The target was H/ACA ribonucleoprotein complex subunit 2 from Rhabditida, and the binder was a nanobody of 118 residues. All structures and outcomes here were computed by scoring modelled interfaces, and none was measured. Residues are numbered sequentially along each chain, not by an antibody scheme.

Target sequence: MGKRNVSESEMNESAVSANGELEAPTTEKDEYQTLCDLVNPIAQPLANRKLAKKLYKLIKKSSGNNKLLREGIKDVQKELRRNQKGICILAGNVSPIDVYSHIPGICEEKEIPYIYIPSREQLGLAVGHRRPSILIFIKPDASYQELYDELAEQLLHLTVEVN

Starting nanobody: EVQLVESGGGLVQPGGSLRLSCTASGMISSINAMGWYRQAPGNQRELAATIYSNGNTKYADSVKGRFTISRDKNTVYLQMNSLKPEDTAVYYCHLRDDIEGDVFINYWGQGTQVTVSS

Modelled complex:
Amino acid sequence: MGKRNVSESEMNESAVSANGELEAPTTEKDEYQTLCDLVNPIAQPLANRKLAKKLYKLIKKSSGNNKLLREGIKDVQKELRRNQKGICILAGNVSPIDVYSHIPGICEEKEIPYIYIPSREQLGLAVGHRRPSILIFIKPDASYQELYDELAEQLLHLTVEVN
Amino acid sequence: EVQLVESGGGLVQPGGSLRLSCTASGMISSINAMGWYRQAPGNQRELAATIYSNGNTKYADSVKGRFTISRDKNTVYLQMNSLKPEDTAVYYCHLRDDIEGDVFINYWGQGTQVTVSS
């Protein structure tokens, strides 16, 4: 349980950030916000826009090679069962989400970094096809090792703290 | 842990008004969005209204012009006017917190019932 409520000053972080009074929201921020509004209540942790961009870059670098990127519940479960190292990425707008809601628990047990992104449609596009994708597993590889390591470490720390 | 406490629901006649409020407490990092989602029996939870950190608002088409969302620090309000029977639902307060500038964590209230019936 952690921690006690420590301060109301955190509630006072100014949100008048970048776009105060501009009235013209950027299309990319508005689109991402809309996608995040539609995620299933249990889909967390959820990548914000900056992290999602890094994840999409990793997906693009690993796509096209099924030894590096595994897609779909059966293939991802096989990798997890084999104790393979990787990063698990789930789409948060799947209904019913119970189809793969057991995957985060397996990832936590096996210390596999995982994260939700908001849209199965965007995940499918990032993998390289038009059909939606709900779940992928990306293995480490020398061609993107630095990005992979950065994300894996970041996601593991976030998973420990939110759980 | 973050907690959301809702108030203001109840039973009201068609055409009436209600004002929902929700206060977030606990270890909040950086509020990205606060708002309300609603769920009628047999339906999926859907967005009713949200207000983002930059002050922009978004409403479901079905409530535009009748509902107004506003926020004061960690408290969000939903003024619901001209209520209709189809607004009957459990209304859940929602907070999307941006943790360390990397991930969103969504928090939900336990829900408050709004019933519009004569």

The starting design sat against a target helix carrying Gln33, Thr34, Cys36 and Asp37, and against the loop that follows it. Binder Tyr52 and Lys58 of CDR2, Arg96 of CDR3 and Tyr37 of the framework converged on target Asp37 through hydrogen bonds and salt bridges.

Further along CDR3, binder Asp102 and Phe104 paired their backbones with target Asn48 and Leu46, while Val103 and Ile105 made nonpolar contacts nearby. Framework Arg45 and Trp108 rested against target Pro41, and the binder's Gln44 hydrogen-bonded to target Ser95. This design was the first baseline, the best so far, on which replacements were made.

## Design 1: Phe104→Tyr

Binder Phe104, in CDR3, lay against target Cys36, Leu46 and Asn48 and shared a backbone hydrogen bond with Leu46. With tyrosine there, the design scored below the baseline, which stayed as it was.

Tyr104 kept those contacts and also reached target Tyr32, with the binder somewhat repositioned. The added hydroxyl found no hydrogen-bond partner, so it may have had little to offer, though the contacts did not explain the drop.

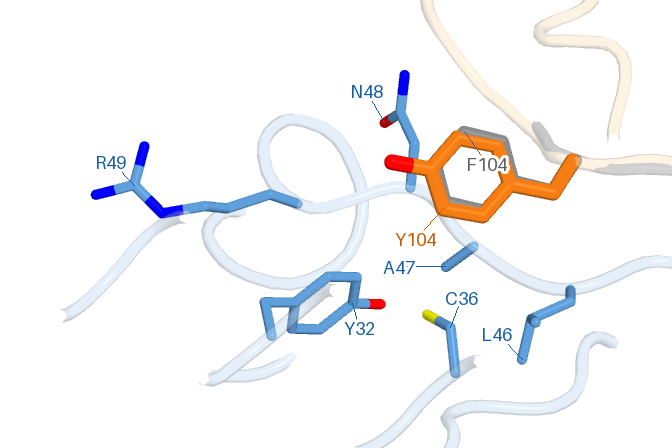
Phe104→Tyr near target Tyr32, Cys36, Leu46 and Asn48, with the old side chain gray, the new one orange and target residues blue. Here and below, any dashes link polar atoms that lie close in one sampled model; the description keeps to bonds found in a majority of the models.

## Design 2: Ile28→Tyr + Asp98→Leu

Binder Ile28, in CDR1, had no consistent contact with the target, whereas Asp98, in CDR3, hydrogen-bonded to target Asn48. The pair of replacements was far inferior by the score and was dropped.

The model could not place this binder reliably. Leucine's side chain cannot hydrogen-bond, so losing the link to Asn48 was a plausible cause, but the effect of Tyr28 could not be separated from it.

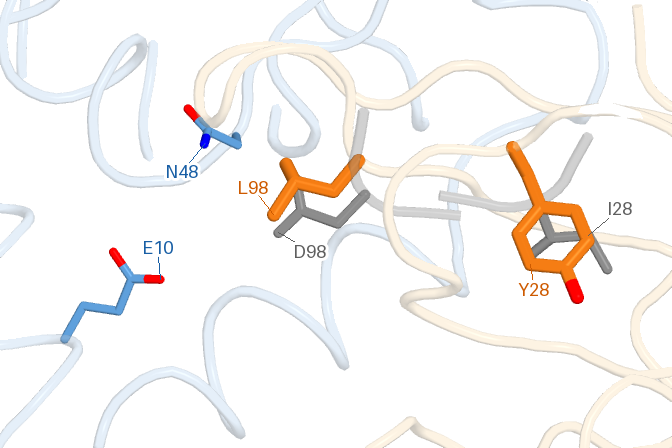
Ile28→Tyr + Asp98→Leu, shown with target Glu10 and Asn48.

## Design 3: Asn106→Ser

Late in CDR3, binder Asn106 used its backbone to hydrogen-bond to target Gln44. Serine made the design far less likely to bind, by the model, and asparagine was retained.

No dependable binding arrangement emerged. Serine has the same backbone groups, so the old contact did not account for the loss. The smaller side chain may have supported this end of the loop less well.

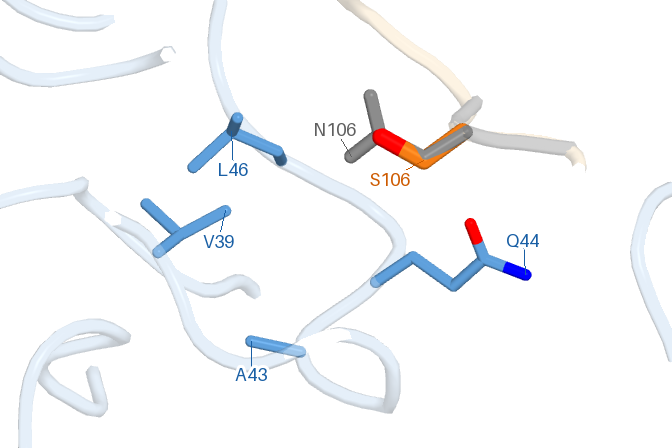
Asn106→Ser, with the variant laid onto the earlier design's pose, near target Val39, Ala43, Gln44 and Leu46.

## Design 4: Asp102→Glu

Binder Asp102, in CDR3, paired its backbone with that of target Asn48 and hydrogen-bonded to target Gln154. The glutamate design scored above the baseline and took its place.

The binder settled a little differently. Glu102 preserved the backbone pairing and lay against Gln154 instead of hydrogen-bonding to it. Glutamate carries the same charge on a longer arm, which may have eased the fit, and the hydrogen bond to Gln154 appeared dispensable.

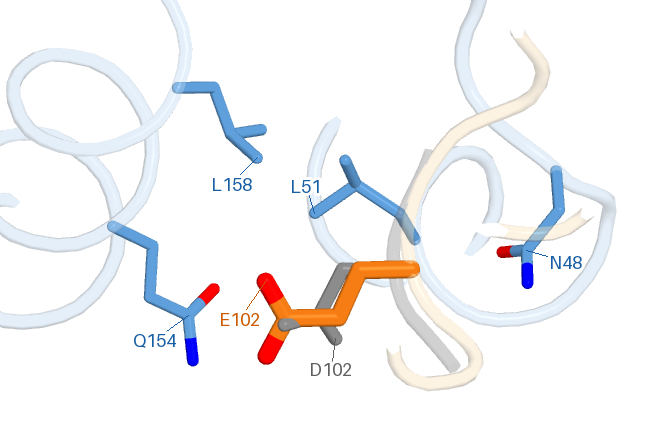
Asp102→Glu beside target Asn48, Leu51, Gln154 and Leu158.

## Design 5: Phe104→Gln + Asn106→Val

Both replacements fell in CDR3, where binder Phe104 covered target Cys36, Leu46 and Asn48, and the backbone of Asn106 bonded to target Gln44. The result scored far below the baseline, and neither was kept.

The placement of the binder was too uncertain to read contacts from. Glutamine put a flexible polar group where a ring had covered a largely nonpolar patch, and valine added branching next to the backbone. Either or both could have been responsible.

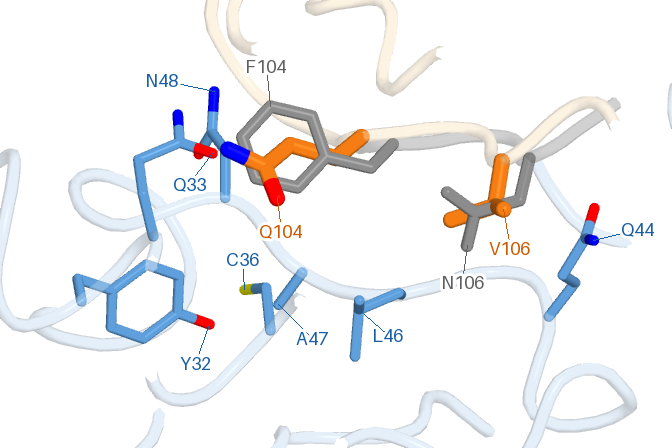
Phe104→Gln + Asn106→Val among target Cys36, Gln44, Leu46 and Asn48.

## Design 6: Phe104→Tyr

Tyrosine was tried at binder position 104 on the baseline containing Glu102, where the phenylalanine still touched target Cys36, Leu46 and Asn48. The score was about level, and Phe104 stayed.

Tyr104 reproduced those contacts, including the backbone bond to Leu46. The binder moved, and its Val103 lost touch with target Leu46. The shared aromatic ring probably did the useful work in both residues.

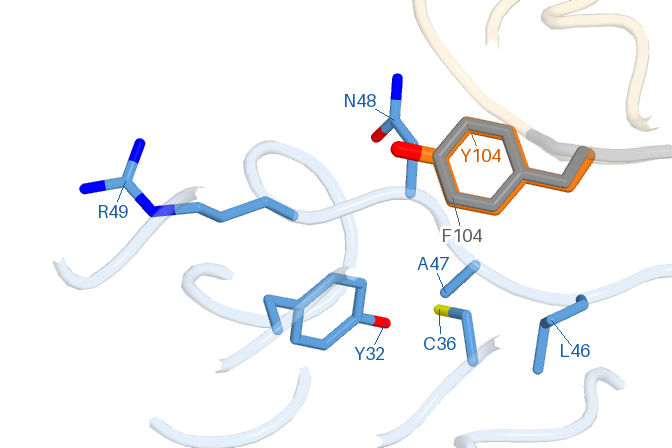
Phe104→Tyr with target Tyr32, Cys36, Leu46 and Asn48.

## Design 7: Asn54→Tyr + Val103→Lys

Binder Asn54, in CDR2, made no regular contact with the target. Val103, in CDR3, nestled among target Pro45, Leu46 and Leu158. By the model, the doubly changed design was much less likely to bind, so the baseline stood.

The model found no convincing way to dock it. Placing a charged lysine among proline and leucines would be expected to carry a cost, although Tyr54 may also have contributed.

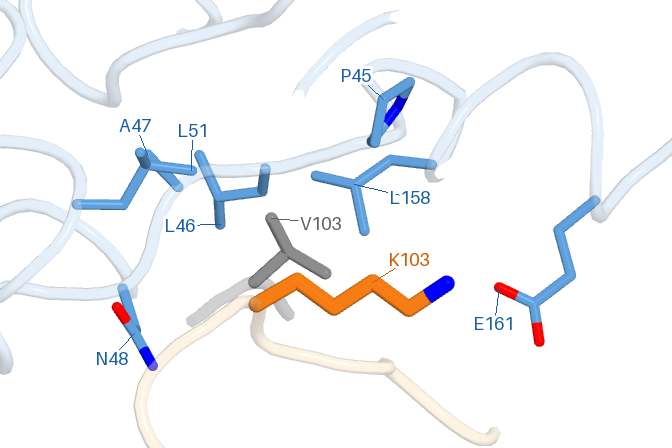
Val103→Lys near target Pro45, Leu46, Leu158 and Glu161.

## Design 8: Lys58→Arg

In the baseline, binder Lys58 of CDR2 formed a salt bridge with target Asp37. Arginine proved superior by the score and was carried forward with Glu102.

With the binder's position adjusted, Arg58 kept the salt bridge, lay against target Thr34 and hydrogen-bonded to its backbone. The broad guanidinium group offers more hydrogen-bond donors than lysine's amine, which probably let it engage both residues on neighboring turns of the helix.

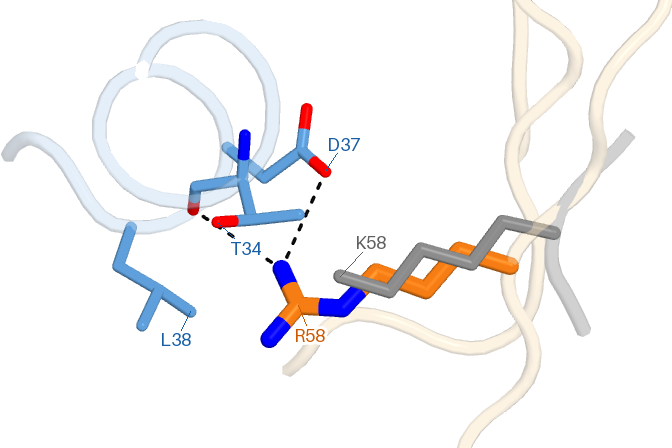
Lys58→Arg facing target Thr34, Asp37 and Leu38.

## Design 9: Val103→Ile

Binder Val103 occupied the nonpolar CDR3 contact with target Pro45, Leu46 and Leu158. Isoleucine left the score essentially unchanged and was not adopted.

Ile103 touched Pro45 and Leu158 but not Leu46, and binder Glu102 lost a hydrogen bond from its backbone to target Asn48. The site seemed to tolerate a slightly larger aliphatic residue without rewarding the extra carbon.

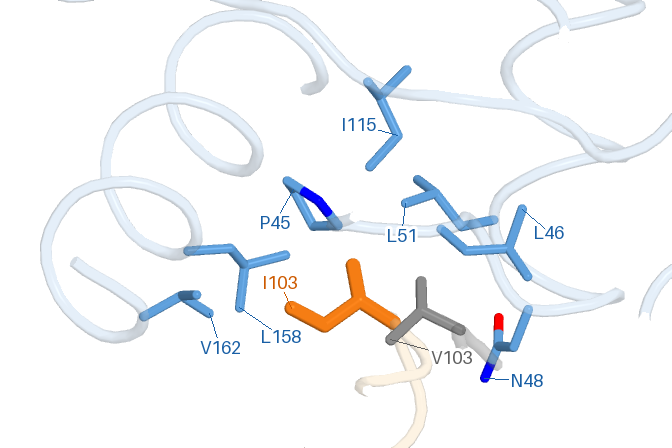
Val103→Ile among target Pro45, Leu46, Leu51 and Leu158.

## Design 10: Phe104→Tyr

The same ring replacement was made with both Arg58 and Glu102 present, Phe104 again resting on target Cys36, Leu46 and Asn48. The design was about as likely to bind as the baseline, by the model, and phenylalanine remained.

Tyr104 held the same partners, while the binder shifted and its Arg96 lost a hydrogen bond to target Gln33. On three backgrounds, then, the hydroxyl had brought no predicted benefit.

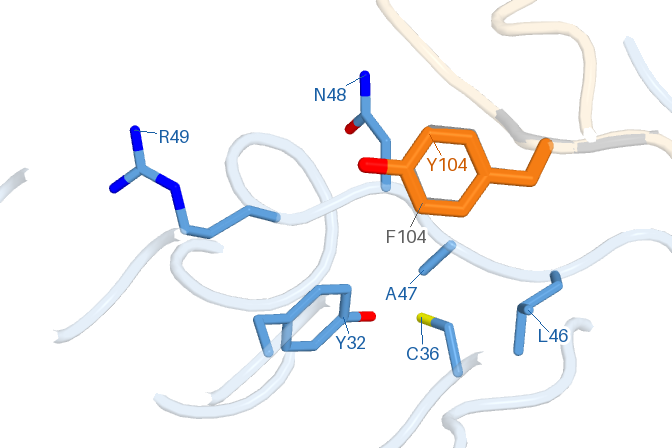
Phe104→Tyr alongside target Cys36, Leu46, Ala47 and Asn48.

## Design 11: Phe104→Trp + Asn106→His

These replacements enlarged two CDR3 residues: Phe104, which contacted target Cys36, Leu46 and Asn48, and Asn106, whose backbone bonded to target Gln44. Together they scored far below the baseline and were set aside.

Trp104 added contact with target Tyr32, and His106 added a hydrogen bond to the backbone of target Ala43, both keeping the earlier contacts. Elsewhere, however, binder Arg96 came away from target Cys36, and binder Asp98 lost its bond to Asn48. The bulky indole may have crowded these neighbors, though this design could not assign the loss to one replacement.

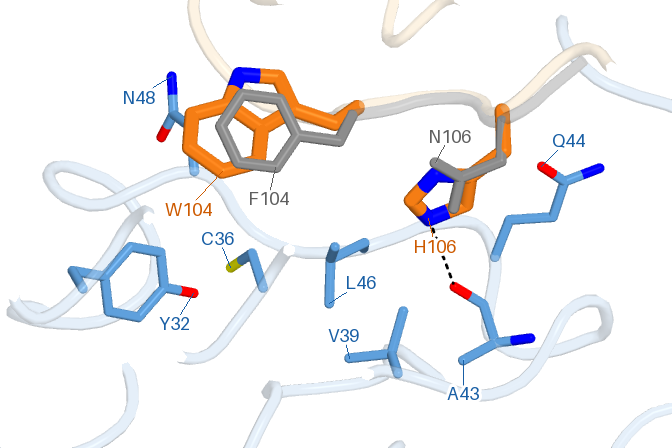
Phe104→Trp + Asn106→His with target Tyr32, Cys36, Ala43, Gln44, Leu46 and Asn48.

## Design 12: Arg96→Tyr + Glu102→Leu

Binder Arg96, in CDR3, formed a salt bridge with target Asp37, hydrogen-bonded to Gln33 and leaned on Cys36. Glu102 bonded through its backbone to target Asn48 and touched Gln154 and Leu158. This design was greatly inferior by the score, leaving the baseline intact.

It yielded no trustworthy model of the complex. Tyrosine cannot supply the positive charge that complemented Asp37, which was a likely explanation, but Leu102 was never tested alone.

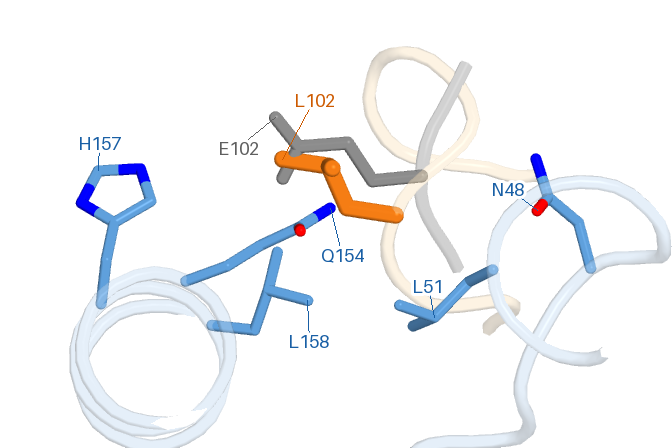
Glu102→Leu, with the variant laid onto the earlier design's pose, near target Asn48, Gln154, His157 and Leu158.

## Design 13: Ser53→Asn

Binder Ser53, in CDR2, had no lasting contact with the target. Asparagine scored on a par with it, and serine was kept.

The binder sat differently, and Asn53 only grazed target Gln33. The position probably lay too near the edge of the interface for this modest polar change to matter.

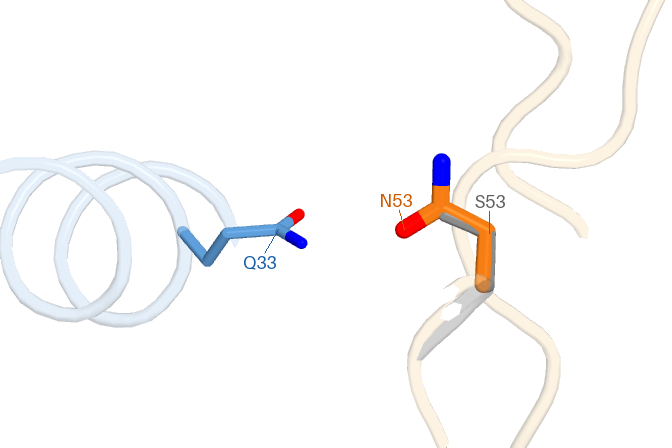
Ser53→Asn beside target Gln33, with the old binder laid onto the new pose.

## Design 14: Glu102→Thr + Asn106→His

In CDR3, binder Glu102 was held to target Asn48 through its backbone and touched Gln154 and Leu158, while the backbone of Asn106 bonded to target Gln44. The new design was more likely to bind, by the model, and became the baseline with both replacements.

Thr102 kept the backbone pairing with Asn48 but gave up the contacts with Gln154 and Leu158. His106 retained the bond to Gln44 and added one to the backbone of target Ala43. That bond may have helped, as may threonine's preference for an extended backbone, but neither replacement was isolated. Because His106 made the same contacts in design 11, Trp104 now looked the likelier cause of that loss.

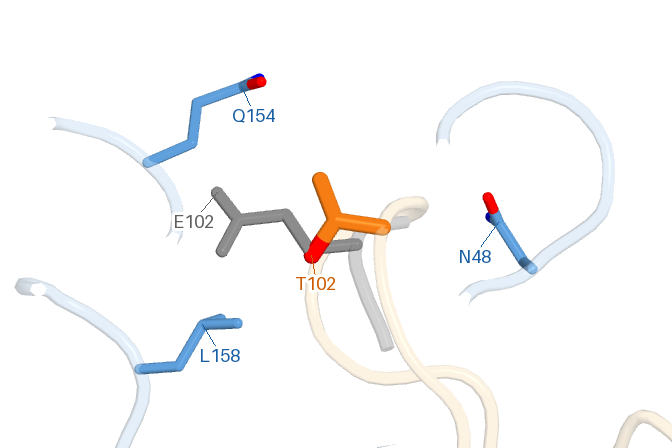
Glu102→Thr near target Asn48, Gln154 and Leu158, with the old binder laid onto the new pose.

## Design 15: Asn32→Tyr + His106→Ser

Binder Asn32, in CDR1, hydrogen-bonded to target Gln33, and His106, in CDR3, bonded to target Ala43 and Gln44. The design scored below the baseline, and both replacements were discarded.

The binder's new Tyr32 lay against Gln33 without a hydrogen bond, and Ser106 kept only the backbone bond to Gln44. As the binder shifted, its Arg96 traded the bond to Gln33 for one to the backbone of target Cys36. Binder Tyr52 stopped resting against target Asp37, and Arg58 lost its bond to the Thr34 backbone. The thinner polar network plausibly explained the decline, though the two replacements could not be weighed separately.

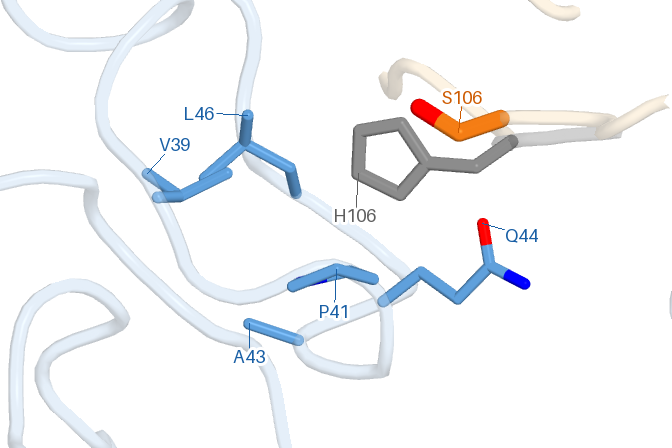
His106→Ser near target Val39, Pro41, Ala43, Gln44 and Leu46.

## The final design

The best overall was design 14, which differed from the start by Lys58→Arg + Asp102→Thr + Asn106→His. It scored far above the starting design, and its interface was predicted with confidence.

Final nanobody: EVQLVESGGGLVQPGGSLRLSCTASGMISSINAMGWYRQAPGNQRELAATIYSNGNTRYADSVKGRFTISRDKNTVYLQMNSLKPEDTAVYYCHLRDDIEGTVFIHYWGQGTQVTVSS

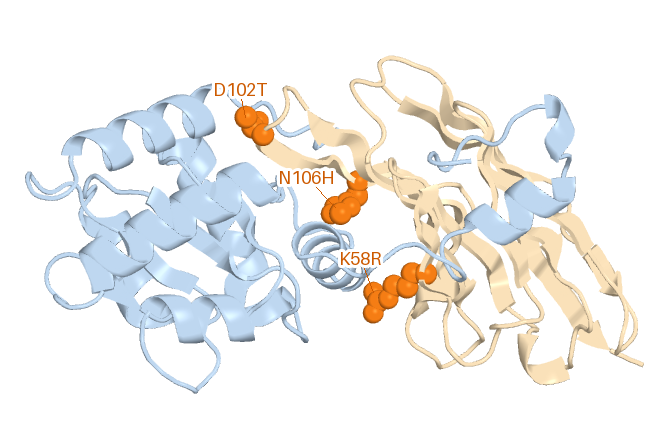
The whole final complex, with the target pale blue, the binder pale orange and the side chains that differ from the start as orange spheres.

## What the target wants from a binder

Along the target helix, the predictions favored positive charge and hydrogen bonding around Asp37. Binder Arg58 and Arg96 supplied the salt bridges, supported by Tyr37 and Tyr52, and arginine was preferred to lysine at 58. In the final model, binder Asn32 and Asn54 added polar links to target Gln33 and Asp30.

Along the target loop, they favored a CDR3 whose backbone bonded to Gln44, Leu46 and Asn48. The preferred side chains were phenylalanine at binder position 104, valine or isoleucine at 103, and aspartate at 98 to meet Asn48. Threonine at 102 and histidine at 106 did best as a pair, with histidine reaching the Ala43 backbone. Binder Ile105 and Trp108 covered target Pro45 and Pro41.

The predictions argued against serine at 106 and showed no gain from tyrosine at 104. On the weaker evidence of paired replacements, they also disfavored glutamine or tryptophan at 104, lysine at 103, and removing the charged side chain at 96 or 98. Added contacts were not enough when the surrounding network loosened.